Substitutions in a minibinder against a CheW-like domain protein

The target is a CheW-like domain-containing protein from unclassified Gemmatimonadota.

Target sequence: MTSYLLVRSGRARYGVPLVDVIEVMEAGEVLFVPAAHPAVRGVSAVRGRLLPRVHLEGLLKGHAGPAVAPPTLVVAGAGGRSVAFEVDEVDLAAQGEVLPLPAEWNGPSAIGVAHHEGDLIPVLDLGALLTRLAPTGAGVG

Starting binder sequence: NLTPEEEKEFLKDLRKVVKFYLRKLRKDGLLDKLSIDEIIQVVIDFMYELTGVPPDYDDIEKIINE

Predicted structure:
Amino acid sequence: MTSYLLVRSGRARYGVPLVDVIEVMEAGEVLFVPAAHPAVRGVSAVRGRLLPRVHLEGLLKGHAGPAVAPPTLVVAGAGGRSVAFEVDEVDLAAQGEVLPLPAEWNGPSAIGVAHHEGDLIPVLDLGALLTRLAPTGAGVG
Amino acid sequence: NLTPEEEKEFLKDLRKVVKFYLRKLRKDGLLDKLSIDEIIQVVIDFMYELTGVPPDYDDIEKIINE
Repeated sequence: MTSYLLVRSGRARYGVPLVDVIEVMEAGEVLFVPAAHPAVRGVSAVRGRLLPRVHLEGLLKGHAGPAVAPPTLVVAGAGGRSVAFEVDEVDLAAQGEVLPLPAEWNGPSAIGVAHHEGDLIPVLDLGALLTRLAPTGAGVG
Repeated sequence: NLTPEEEKEFLKDLRKVVKFYLRKLRKDGLLDKLSIDEIIQVVIDFMYELTGVPPDYDDIEKIINE
């Protein structure tokens, strides 16, 4: 049994493991600074920290996502890193069995899938997703 | 490439990010203990970890010297 936050980004719904969720909030100011991943729109201050502001579908699919106005932020973290995910909608927290990924899984990085209201919902692997935001290692500082 | 308007917004926002980190260093008691070069490098490291792209040293130096 795993608890997850049910969110929608674009036309699809995803589960964010509730243990990885720090906060759900309305989006505030975004500060536009260059970022390595196209899904990173900029940064925002949350609870005295600057966090990357990341379009969830964009991260999952490897591109910049469409503007979401006004977005809801799901502040989440794993492995000592935190981000603010922009999502179109946050539905509810749900609980269920997380089943193994299907044998030919073409979906996003997920720890498994869960049944919810007749749909199969990927429950995201936040650690794997945050690794994709890692620095490119090009600069000398 | 940034349009002129995007460049203006970038510089405005970069200043806010740098000032955020300067306030953090001051709160932690480190600002008076570090040289200006060390402060610039710390801000670059913070931004690199945050975004994956290190900012331009000269841009940071100019903001810090305002």

All structures and effects described here come from computation, and none has been measured by experiment.

With G52T, the binder is predicted to hold the target less firmly. Binder G52, in the loop after helix 2, only grazes target A36 and P135. Threonine rests against target A35 and A36 and makes a backbone hydrogen bond to target P34, but binder Y48 loses target P135 and binder L50 loses target L51. The loop may need glycine's flexibility to seat its neighbours. The starting sequence remains the working design.

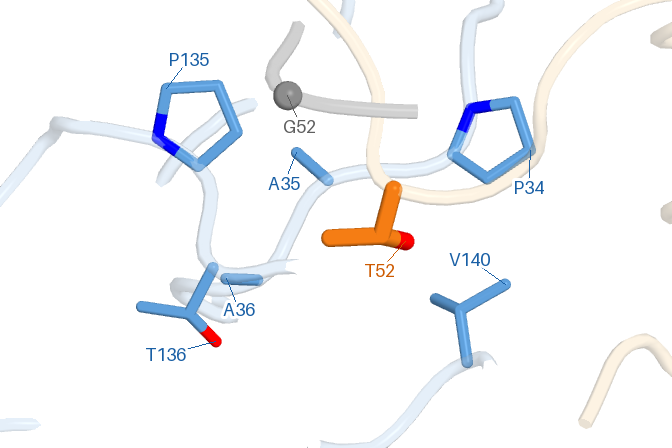
G52T near target P34, A35, A36 and P135, with the old binder laid onto the new pose, the old side chain gray, the new one orange and target residues blue. Dashes in these pictures mark polar contacts in a single prediction; some don't hold up in repeat predictions, and the text doesn't count them.

In the computational screen, K19Y with T51V is predicted to strengthen binding. Position 19 on helix 1 has no lasting target contact either way. On helix 2, V51 gives up threonine's hydrogen bond to the backbone of target P34 and gains target V33, while keeping its contact with target A35 and its backbone bond to target A36. Replacing a hydroxyl with a methyl plausibly suits this nonpolar patch, although neither substitution is tested alone. Both enter the working design.

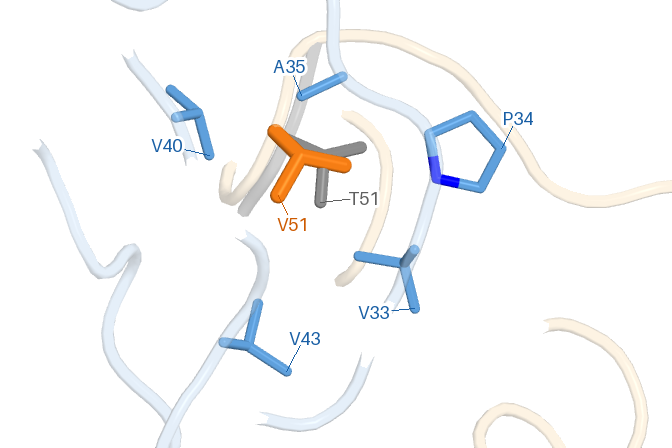
T51V beside target V33, P34 and A35.

When E9K and D13L are applied, binding should weaken. Both sit on helix 1, where E9 leans on target F32, and D13 touches target L31 and F32 and hydrogen bonds to the latter's backbone. K9 has no stable partner, L13 meets target V33 instead, and the binder sits differently. A leucine side chain cannot make that hydrogen bond, which may help position the helix. The pair is dropped.

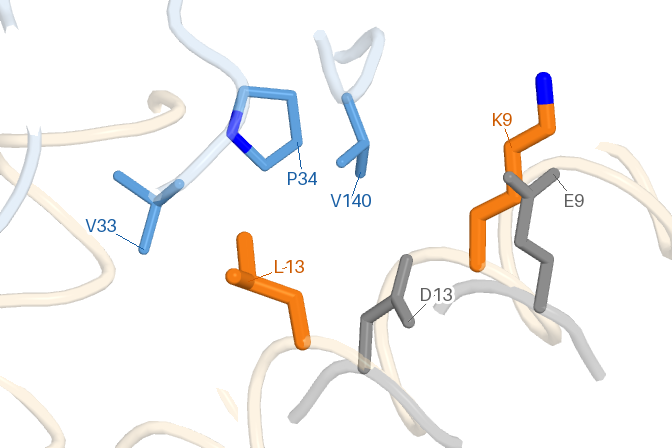
D13L and E9K with target V33, P34 and V140, the old binder laid onto the new pose.

The mutant carrying F20A, L50Y and V53R is predicted to be a far worse binder than the working design. Beforehand, F20 on helix 1 covers target G48, R49 and L50, binder L50 on helix 2 nestles among target V43, L50, L51 and P52, and loop residue V53 touches target A35 and A36. The mutant cannot be placed reliably, so there are no new contacts to read. Removing a ring, adding bulk and introducing a charge could each spoil this packing. None is kept.

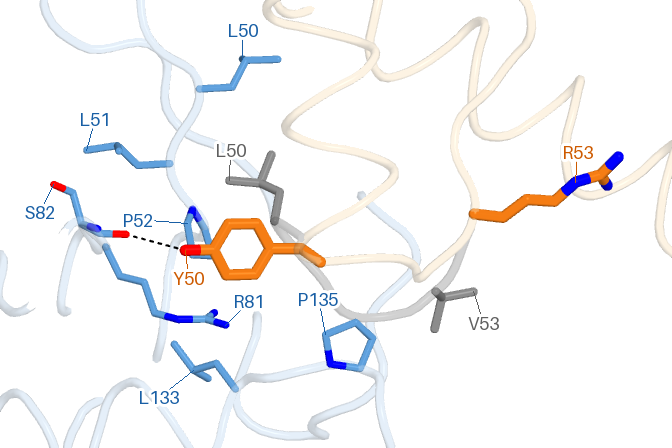
L50Y and V53R with target L50, L51, P52, R81 and L133.

With F20L, Y48N and V53S, the modelled binder holds the target far less firmly. L20 keeps only target L50 of the ring's three partners, N48 on helix 2 loses tyrosine's faint touch on target T136 and A138, and S53 keeps target A35 but not A36. All three side chains shrink, so reduced coverage is a likely cause, despite some new contacts elsewhere. The working design stands.

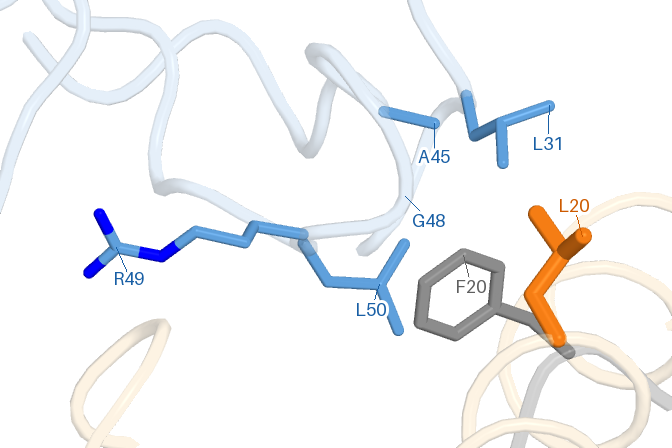
F20L beside target G48, R49 and L50.

The screen predicts that L2Y weakens binding. In the binder's N-terminal loop, L2 lies against target F32 and P34, whereas tyrosine just brushes P34. Binder E6, E9 and F10 also lose target F32, suggesting that the larger ring fits poorly and unsettles the start of helix 1. Leucine stays.

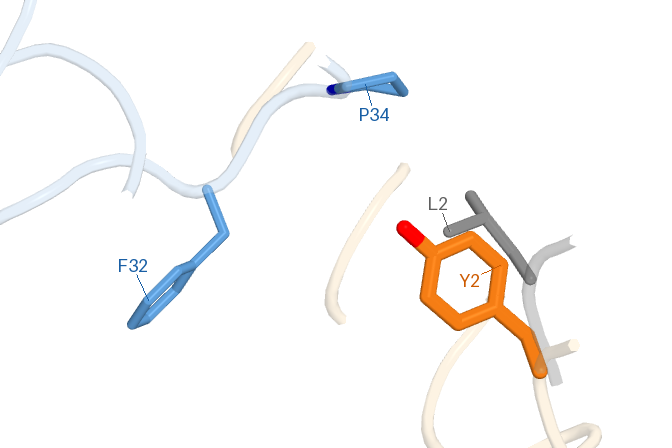
L2Y next to target F32 and P34.

When V17Y is applied, binding should weaken sharply. V17 on helix 1 touches target L50, and with tyrosine there the model finds no dependable binding arrangement. The probable reason is too little room for a long aromatic side chain, so the mutant is set aside.

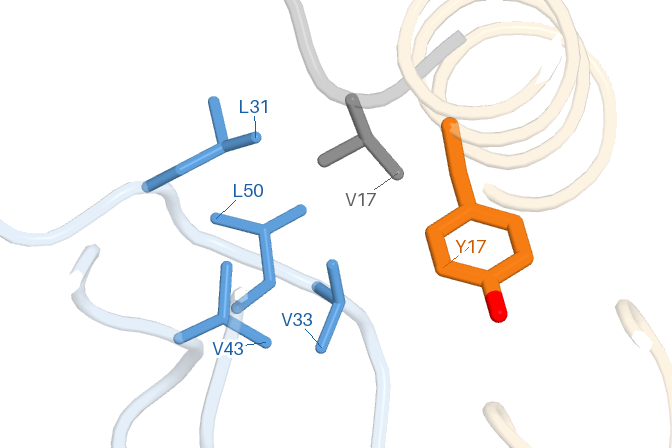
V17Y with target L31, V33, V43 and L50.

The combination of F20M, M47F and G52I is computed to bind far worse than the working design. It replaces the ring over target G48, R49 and L50, the flexible helix 2 methionine against target V33, and the loop glycine near target A36. The resulting complex is too uncertain to assign blame, though the earlier G52T result hints that a branched residue at 52 contributes. All three are discarded.

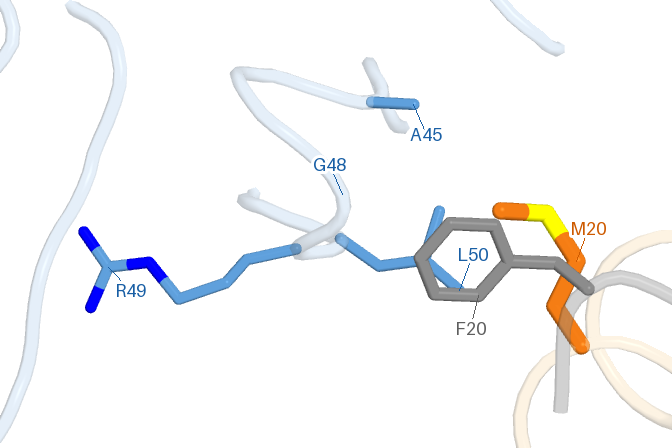
F20M with target A45, G48, R49 and L50.

With E9D and L50K, the binder is expected to grip the target much less firmly, and it has no trustworthy placement. E9D shortens a side chain that reaches target F32, while L50K puts a charge where leucine meets target V43, L50, L51 and P52. The cost of burying lysine among nonpolar residues seems the likelier cause, but the two are not separated. Neither goes forward.

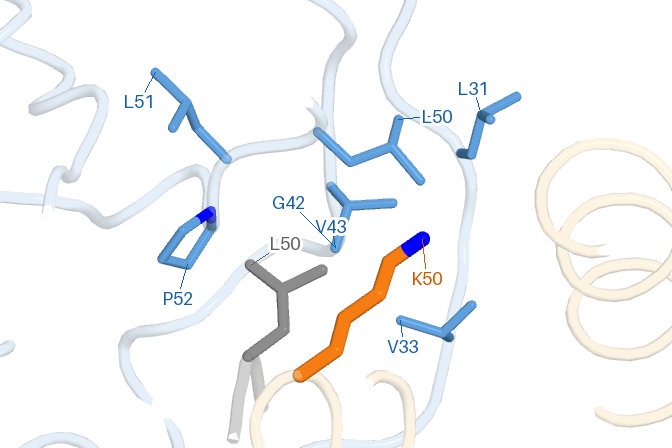
L50K among target V43, L50, L51 and P52, the mutant laid onto the earlier design's pose.

In the screen, F10Y is predicted to strengthen binding. This helix 1 position touches target F32, V33 and P34 with either ring. Elsewhere, binder V17 regains target L31, and binder D13 comes close to the similarly charged target E29. Tyrosine preserves the aromatic packing, but the contacts do not clearly explain the gain. Y10 joins the working design.

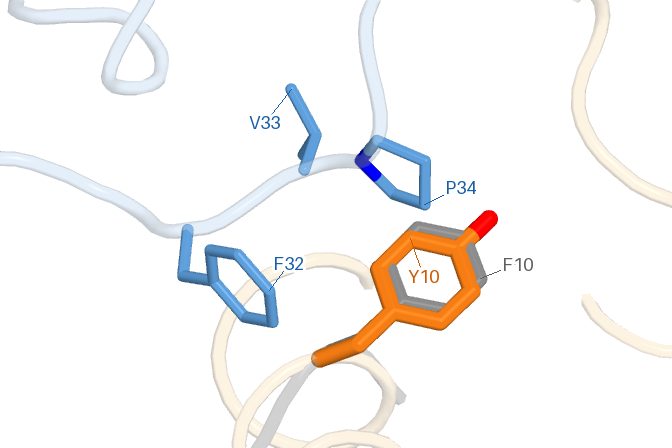
F10Y against target F32, V33 and P34.

When V17Y is applied to this updated design, binding should fall steeply. Valine here contacts target L31 and L50, and tyrosine again leaves no credible complex. The same result in two backgrounds supports the idea that space at 17 is limited. The working design is unchanged.

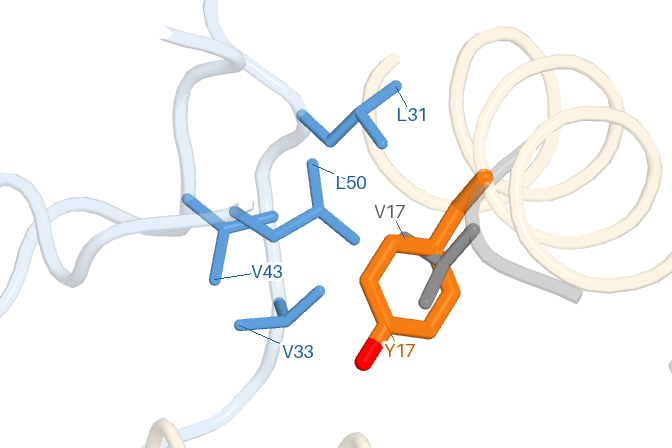
V17Y with target L31, V33, V43 and L50.

The V17I mutant is predicted to be about as good a binder as the working design. Isoleucine keeps target L31 and L50 and adds target V43, while binder D13 loses its packing against target F32. One extra carbon appears to fit without a net benefit, so the working design keeps valine.

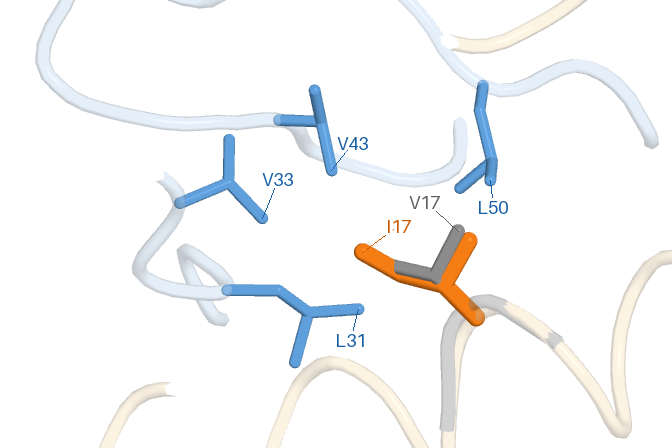
V17I with target L31, V33, V43 and L50.

With D13N, V17I and Q41N, the binder is predicted to hold the target more firmly. N13 no longer packs against target F32, but it keeps the hydrogen bond to that backbone and the contact with target L31, and it removes a negative charge near target E29. I17 touches target V43 and L50, and position 41 on helix 2 stays out of the interface. Since V17I alone changes little, relief of charge repulsion is a reasonable guess, though Q41N or a joint effect cannot be excluded. All three are carried forward.

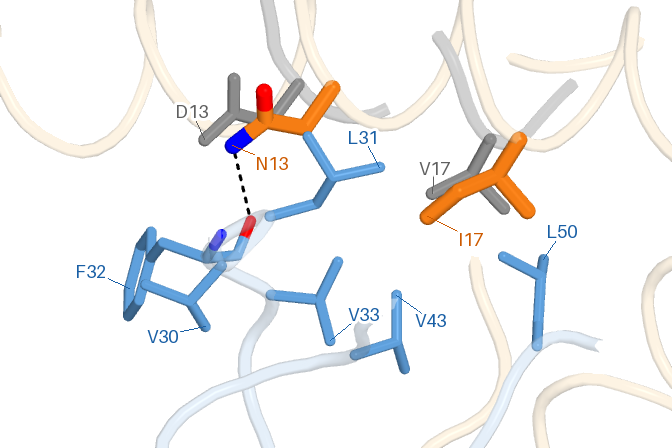
V17I and D13N with target L31, F32, V43 and L50.

Computationally, Y10R, N13D and M47F together are predicted to weaken binding greatly. R10 loses the ring's hold on target F32, V33 and P34, D13 restores the like charge near target E29, and F47 touches target V33 as methionine does. Binder L2 also comes away from target F32 and P34. Lost aromatic packing and renewed repulsion could both matter, and the effect of F47 is unresolved. The mutant is not kept.

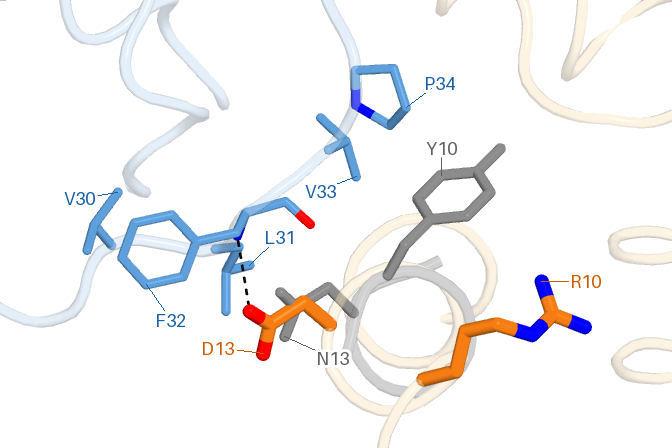
N13D and Y10R with target L31, F32, V33 and P34.

When I36L and I60V are applied, binding should stay about the same. These positions, on helices 2 and 3, make no persistent target contact before or after, which probably explains why such conservative swaps matter little. The working design keeps both isoleucines.

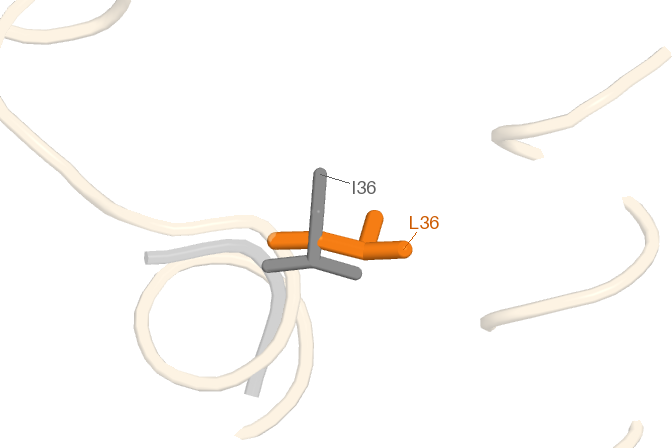
I36L, with no target residue near enough to draw.

The mutant with E7N and F46E is modelled as roughly equal in binding to the working design. Neither position 7 on helix 1 nor 46 on helix 2 steadily touches the target in either form. Binder V51 gains target V40 while binder L50 loses target L51 and P52, shifts that may offset each other. The pair is not adopted.

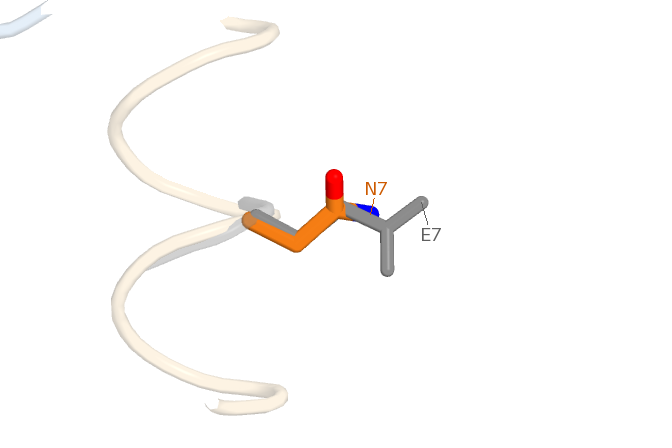
E7N, with no target residue near enough to draw.

The best design overall carries F10Y, D13N, V17I, K19Y, Q41N and T51V. It is predicted to bind far better than the start, and its interface is modelled with confidence.

Final binder sequence: NLTPEEEKEYLKNLRKIVYFYLRKLRKDGLLDKLSIDEIINVVIDFMYELVGVPPDYDDIEKIINE

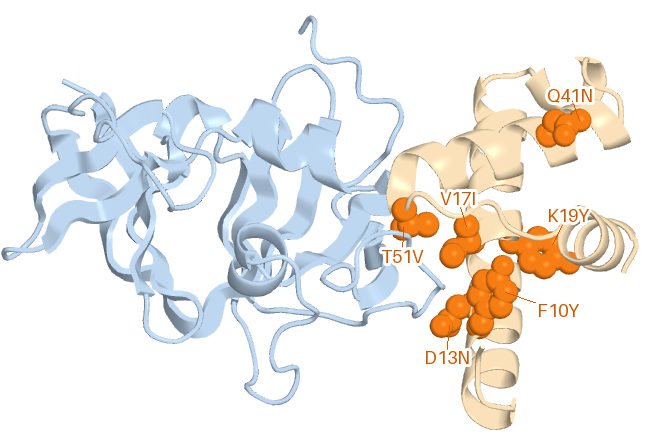
The whole final complex, with the target pale blue, the binder pale orange and side chains that differ from the start as orange spheres.

For this target, the predictions favor a mostly nonpolar face built from helices 1 and 2, covering target L31 to A36, V43 and G48 to P52. At the N-terminal end they favor leucine at 2 and an aromatic ring at 10, preferably tyrosine, against target F32 and P34. Position 13 seems best as a neutral hydrogen-bonding residue for the target F32 backbone, while binder K16 forms a salt bridge with target E29. Position 17 takes valine or isoleucine. The favored design also has phenylalanine at 20, methionine at 47, leucine at 50 and valines at 51 and 53, though the evidence for these comes from combined substitutions, and it keeps glycine at 52.

The predictions argue most directly against tyrosine at 2 or 17 and threonine at 52. With less certainty, they also disfavor a charge at 10 or 50, an acid or a leucine at 13, and smaller side chains at 20.